Side chains at the interface of a minibinder and a Penaeus aldehyde-activating protein

A glutamine stood out on one strand of the aldehyde-activating protein from Penaeus, a polar side chain among leucines and aromatic rings, with acidic loops nearby. A helical minibinder of 86 residues was modelled against this surface.

The target sequence was: MSTNTFRTSRSDTLATVMEGNVAGSCLCKGVQYYVPDKPLQWFRCHCSMCRKAIGSEHCTFIAVNDTNLEYKSKKTLKEFQSSEHVVRAFCSTCGCSISMKYDSEVDLIWFNAATLDVDLPVVDPHQVYLKDRVPYLDIMSQAPSAIDQSMCADKDL

The starting binder was: GVTERQAEAIAEATFKRMARERGLDPGTPQARKAMARAKRAAMHKWRENVAAGHPVSEQEMEGISEIYSNIYLNLLEQRLAKAARQ

Backbone model:
Amino acid sequence: MSTNTFRTSRSDTLATVMEGNVAGSCLCKGVQYYVPDKPLQWFRCHCSMCRKAIGSEHCTFIAVNDTNLEYKSKKTLKEFQSSEHVVRAFCSTCGCSISMKYDSEVDLIWFNAATLDVDLPVVDPHQVYLKDRVPYLDIMSQAPSAIDQSMCADKDL
Amino acid sequence: GVTERQAEAIAEATFKRMARERGLDPGTPQARKAMARAKRAAMHKWRENVAAGHPVSEQEMEGISEIYSNIYLNLLEQRLAKAARQ
Repeated sequence: MSTNTFRTSRSDTLATVMEGNVAGSCLCKGVQYYVPDKPLQWFRCHCSMCRKAIGSEHCTFIAVNDTNLEYKSKKTLKEFQSSEHVVRAFCSTCGCSISMKYDSEVDLIWFNAATLDVDLPVVDPHQVYLKDRVPYLDIMSQAPSAIDQSMCADKDL
Repeated sequence: GVTERQAEAIAEATFKRMARERGLDPGTPQARKAMARAKRAAMHKWRENVAAGHPVSEQEMEGISEIYSNIYLNLLEQRLAKAARQ
């Protein structure tokens, strides 16, 4: 008998670990946003369009109610129609991918979770399009490498 | 993979099940509106996958439907709680 109930494992976890009043920004701060409502959902997408749009192996997105969304700055915000039904937004100055919106999803917008100004809670998001994931990511997670020092020389420029 | 009709049935059944698990009546006008929105979003994902040459299994369609049912049920509950405080 399968007893995996959604209410116990996911709704409680999301409601418990992530509050409203979520702020986010791009690298250069030309885009800054604020969402007063609690996030509604999240997932990790491995599809090739998200990988190309973000420039990464996958992207974690957080769904929020867009009716109370505020931009503290959208000076550098640009949008493009990435498909018939999807508009993506990014920073035209630093290239940071910000959000995507489906015209089929009323009152909903998805933000790139990496742009949040707070750490995401330690939860396991729904993963979608796993069959499109890059295979080398799985192998690299087993590599014995622990470099405690920063290898990134680029700081707040 | 599932047909369009099967995908619609999965999306509707998933929403109704999850609404009842939360103690919500899926037959109210507000819940029916939320269900229509969840179904529309889930069916759009089904169509995107099929158009890309990726058939959608029953298990995958249930997963998609659970995601969108959770979203629109969470939004519905937030709006009901706000209305009750007024």

All structures were predicted, and every verdict on binding came from computed assessments of their interfaces rather than from measurement. Each candidate was made from the best design so far, called the working design, and compared with it.

The first candidate changed the binder's E to Q at position 48, in helix 2, and I to T at position 71, in helix 3. E48 had grazed target V86 and Y102, while I71 had rested against target L40, Q41, L108 and W110. The pair was computed to be favorable and was kept. Q48 made no lasting contact, and T71 retained Q41 and L108. Elsewhere, the backbone of binder I67 gained a hydrogen bond to target Q41, binder Y72 met target L108, and binder K82 formed a salt bridge with target D37. The smaller threonine may have let the helix settle closer, though neither substitution was tested alone.

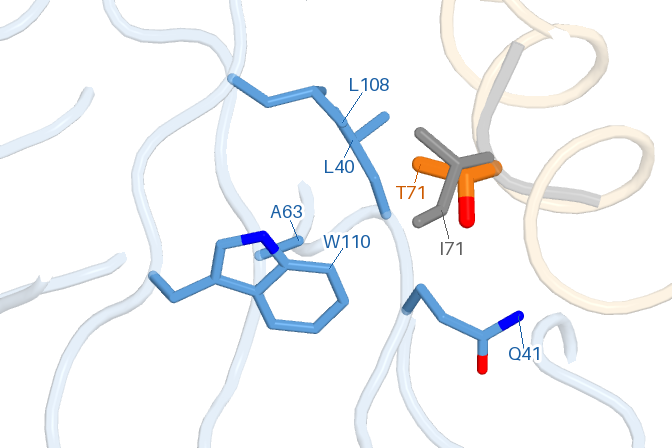
I to T at position 71, with the old side chain gray, the new one orange, and target residues including L40, Q41, L108 and W110 blue. Dashes in these pictures mark polar contacts in a single prediction; the description keeps to bonds found in a majority of the models.

Next came R to I at position 40, in helix 2, and Y to E at position 68, in helix 3. Binder R40 had hydrogen-bonded to the backbone of target D103, and Y68 had lain against target E105 and bonded to it. This candidate was predicted to bind far worse. I40 only brushed target S104, and E68 put a negative charge beside E105. Repulsion probably added to the cost of the lost bonds.

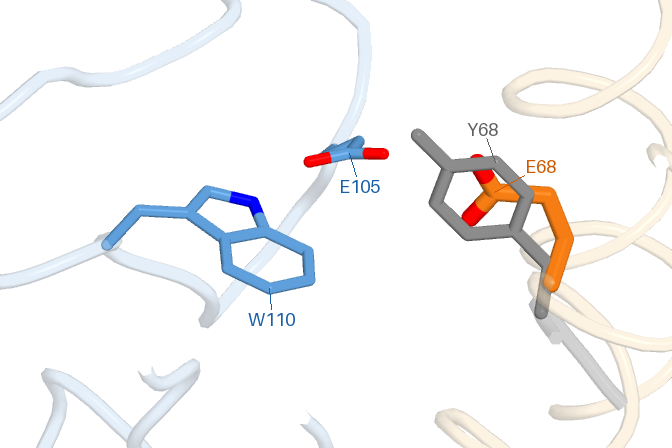
Y to E at position 68, with target E105 and W110.

Another candidate combined R to N at position 37, in helix 2, with N to E at position 70, in helix 3. R37 had touched target V106 and formed a salt bridge with target D107, whereas N70 had scarcely reached target L40 and Q41. The predicted effect was positive, and both substitutions entered the working design. N37 still touched V106, and E70 hydrogen-bonded to target Q41 and H126, perhaps outweighing the lost salt bridge.

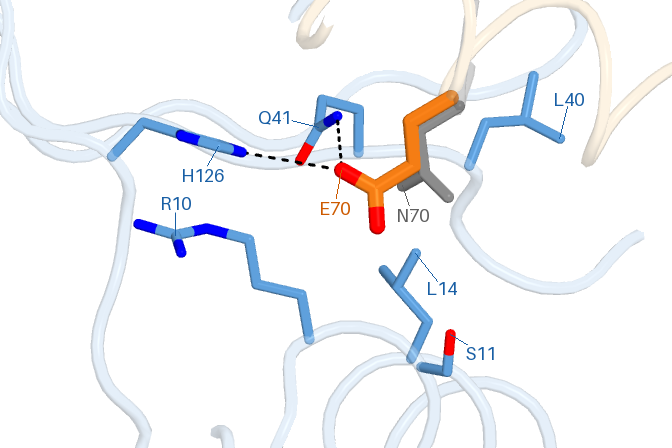
N to E at position 70, with target S11, L40, Q41 and H126.

The substitution E to L at position 70 was paired with K to H at position 82, farther along helix 3. These residues had supplied the bonds to target Q41 and H126 and the salt bridge to target D37, respectively. The change was predicted to weaken binding. L70 leaned on target S11, and H82 had no stable partner. Leucine has no hydrogen-bonding side chain and histidine is mostly uncharged, so either loss could have mattered.

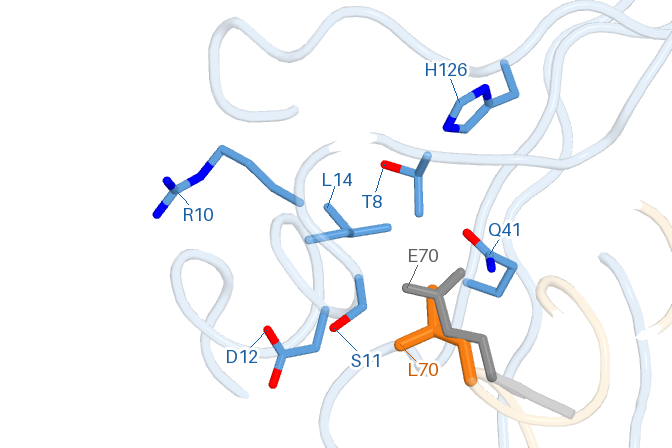
E to L at position 70, with target S11, Q41 and H126.

In helix 3, T to W at position 71 accompanied R to N at position 79. T71 had touched target Q41 and L108, by now also hydrogen-bonding to Q41, and R79 had formed a salt bridge with target D107. The result was computed to be strongly unfavorable. W71 reached target W110, but the binder shifted, its I67 lost hold of Q41, and N79 merely skimmed target N65. The bulky indole may have displaced the helix just as a charged anchor was removed.

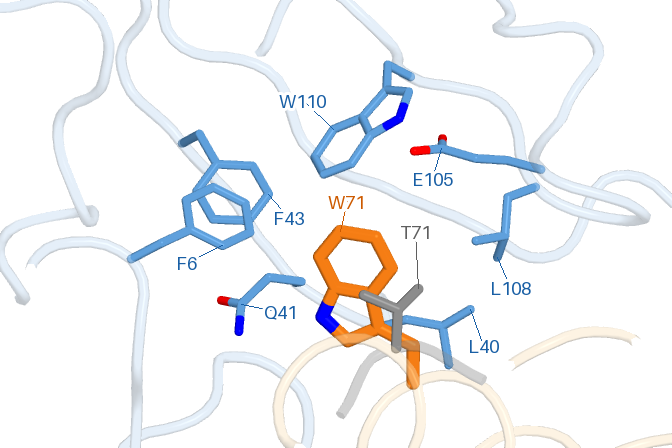
T to W at position 71, with target Q41, L108 and W110.

The next candidate carried Y to F at position 68 and Q to Y at position 78, both in helix 3. Y68 had hydrogen-bonded to target E105, and Q78 to the backbone of target K38. It was predicted to bind worse. Lacking a hydroxyl, F68 touched E105 without bonding. Y78 bonded to target D37 and the backbone of target P36, while binder K82 lost its salt bridge, suggesting competition for D37.

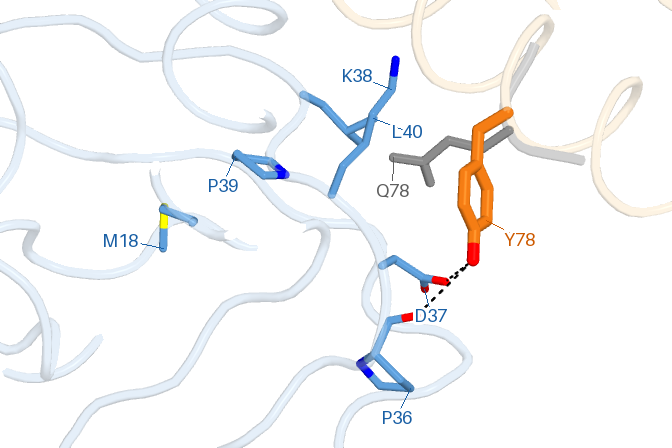
Q to Y at position 78, with target P36, D37 and K38.

A single substitution, Y to R at position 72, replaced a helix 3 ring that had lain against target V106 and L108 and bonded to the V106 backbone. The predicted effect was negative. Arginine reproduced these contacts, but binder N37 lost V106 and binder T71 lost its bond to target Q41. The rigid ring may have supported its neighbors better than a flexible chain could.

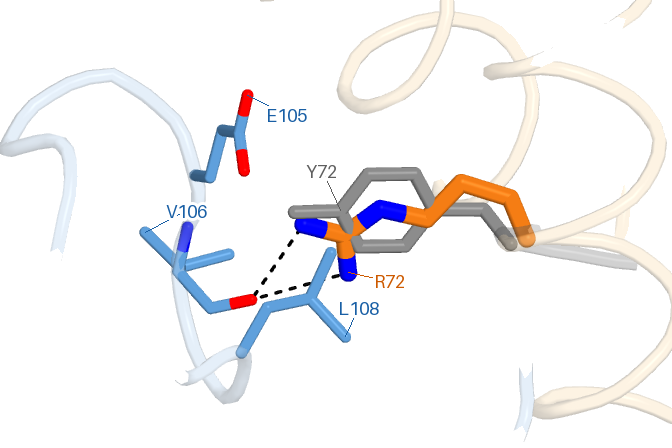
Y to R at position 72, with target E105, V106 and L108.

Also in helix 3, L to V at position 75 shortened a side chain that had nestled against target L40 and N65. This was predicted to weaken binding greatly. V75 reached only L40, and the binder moved on the target. Leucine's extra length apparently helped seat the helix, and valine's lower helix propensity may also have counted.

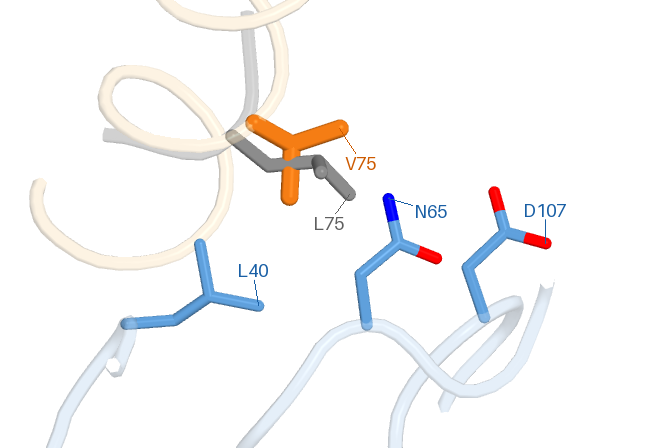
L to V at position 75, with target L40, N65 and D107.

The substitution I to M at position 67 altered a helix 3 residue that had touched target Q41 and H126. Predicted binding was about the same, and the working design stood. M67 lost H126 but kept its contact and backbone bond with Q41, so methionine seemed an adequate hydrophobic stand-in.

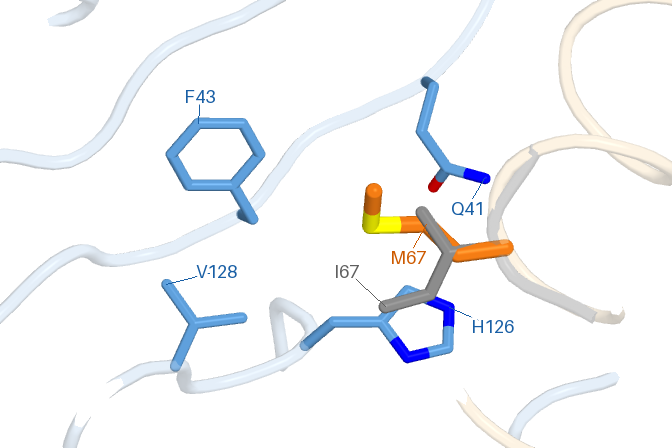
I to M at position 67, with target Q41, F43, H126 and V128.

Then Y to T at position 68 was combined with K to L at position 82, replacing the partners of target E105 and D37. The combination was computed to be unfavorable. Neither new residue held a contact, presumably because threonine was too short and leucine had no charge. Binder K45 traded its bond to target Y102 for a salt bridge with E105.

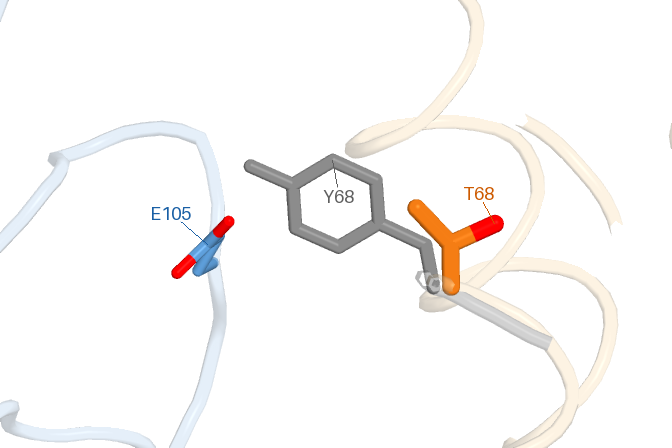
Y to T at position 68, with target E105.

With I to F at position 67, a ring replaced the isoleucine that had lain against target Q41 and H126. The candidate was predicted to bind better and became the working design. F67 kept those contacts and added target F43 and W110. Fuller coverage of this aromatic patch likely explained the gain, which came even though binder K45 lost its bond to target Y102.

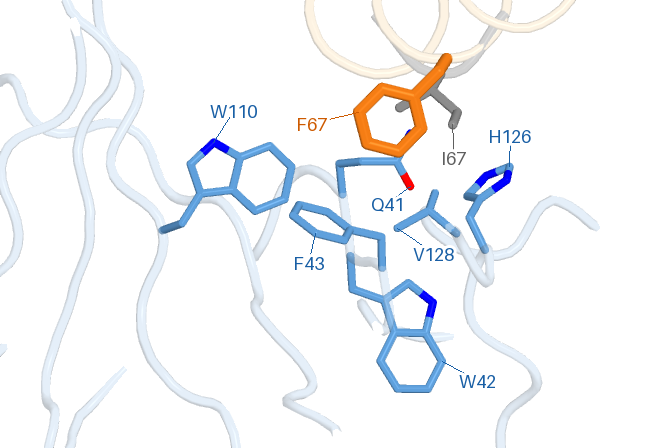
I to F at position 67, with target Q41, F43, W110 and H126.

The following candidate made the substitutions F to E at position 67 and K to G at position 82. F67 had covered the aromatic patch, and K82 had engaged target D37 and the backbone of target P36. The predicted effect was strongly negative. E67 formed a salt bridge with target R10 and bonded to target H126 but abandoned Q41, F43 and W110, while G82 held nothing. The new polar contacts seemed a poor exchange for the ring and the lysine.

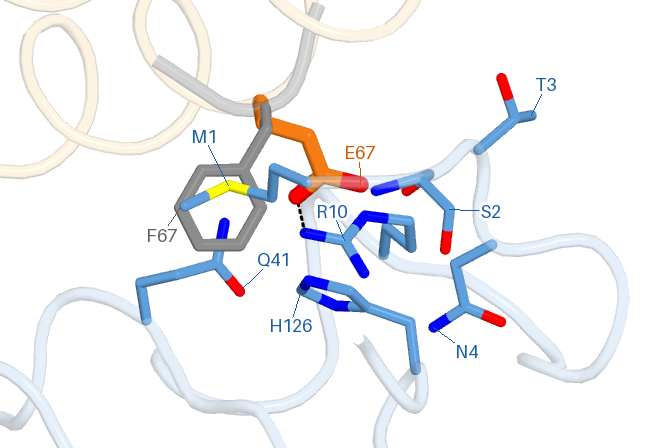
F to E at position 67, with target R10, Q41 and H126.

Two neighbors changed together, Q to W at position 78 and R to S at position 79. Q78 had touched target D37 and bonded to the backbone of target K38, and R79 had paired with target D107. The substitutions were predicted to weaken binding. W78 simply rested on K38, and S79 found no steady partner. The loss of either polar link could have been responsible.

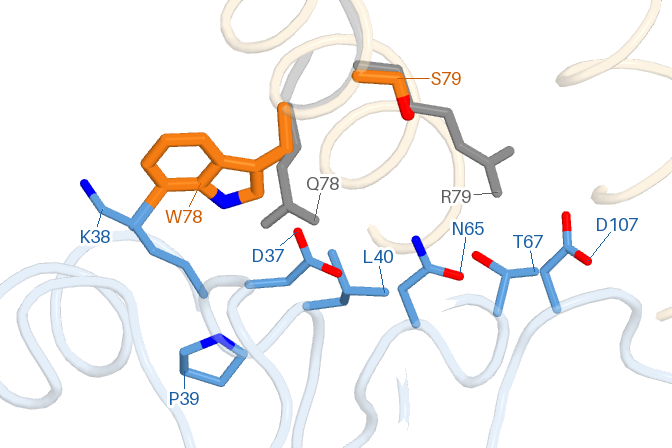
Q to W at position 78 and R to S at position 79, with target D37, K38 and D107.

In another candidate, H to F at position 44, in helix 2, joined E to N at position 70. H44 had sat against target H85 and S104, and E70 had most recently bonded to target S9, S11 and Q41. The computed effect was roughly neutral, and neither was adopted. F44 preserved the histidine's contacts, whereas N70 made only glancing ones. The contacts did not explain why losing those bonds cost so little.

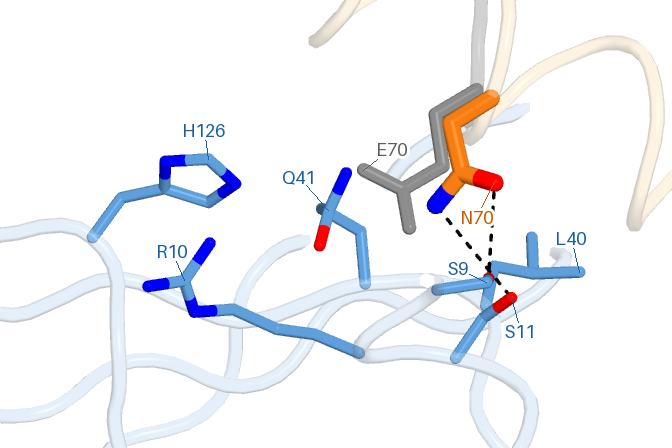
E to N at position 70, with target S9, S11, L40 and Q41.

The pairing of F to M at position 67 with K to G at position 82 replaced the ring on the target's aromatic patch and the lysine at target P36 and D37. It was predicted to bind worse. M67 held target Q41 and H126 but missed F43 and W110, G82 lacked a partner, and the binder shifted. The drop was smaller than with glutamate and the same glycine, suggesting a preference for a nonpolar residue at position 67.

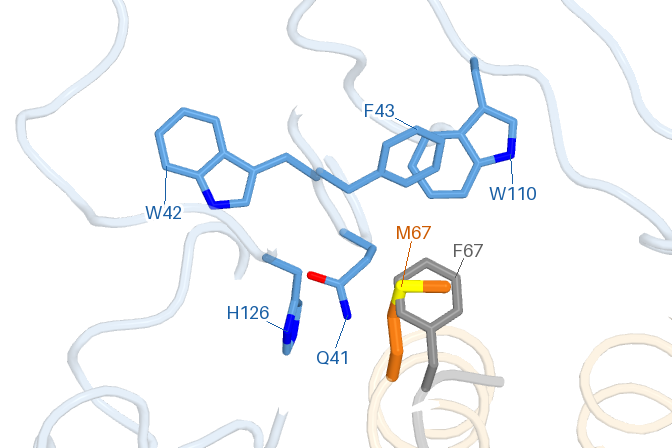
F to M at position 67, with target Q41, F43, W110 and H126.

The substitution T to L at position 71 came with Q to H at position 78. T71 had bonded to target Q41 and touched target L108, and Q78 had bonded to the backbone of target K38. The pair was computed to be highly unfavorable. L71 reached target W110 and H78 bonded to target D37, but both earlier bonds vanished, as did the one from binder F67's backbone to Q41. As with isoleucine and tryptophan, a larger residue at position 71 may have held the helix away from Q41.

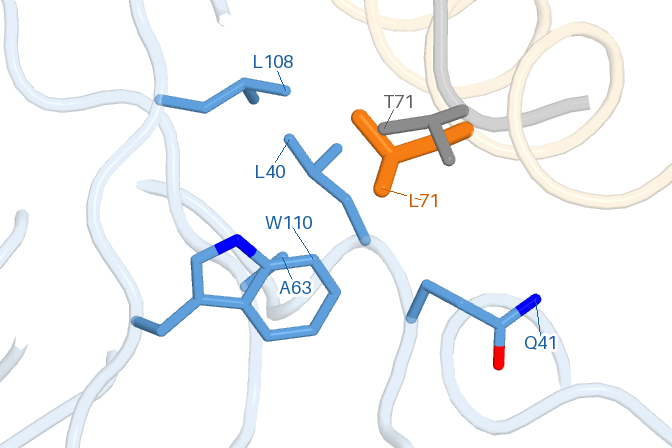
T to L at position 71, with target L40, Q41, L108 and W110.

The best design overall carried Q48, T71, N37, E70 and F67, and was predicted to bind far better than the start, with a confidently modelled interface. Its sequence was: GVTERQAEAIAEATFKRMARERGLDPGTPQARKAMANAKRAAMHKWRQNVAAGHPVSEQEMEGISEFYSETYLNLLEQRLAKAARQ

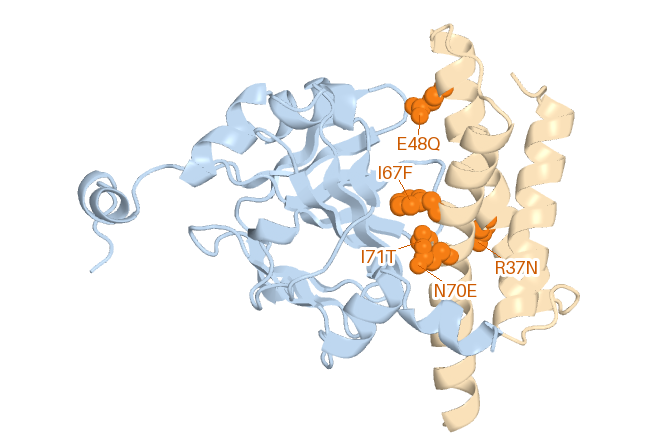
The whole final complex, with the target pale blue, the binder pale orange, and side chains that differ from the start as orange spheres.

The predictions favored an interface carried by binder helix 3: an aromatic ring at position 67 for target F43 and W110, a small polar threonine at 71 for target Q41, and leucine at 75 for target L40 and N65. Tyrosines at 68 and 72 suited target E105 and V106, while glutamine at 78 and positive charges at 79 and 82 matched the target's K38 backbone, D107 and D37. The case for glutamate at 70 was mixed, and only positions 67, 72 and 75 were tested alone. The predictions argued against bulk at 71 or 78, negative charge at 67 or 68, arginine at 72, a shorter side chain at 75, and removal of the charges facing the target's aspartates.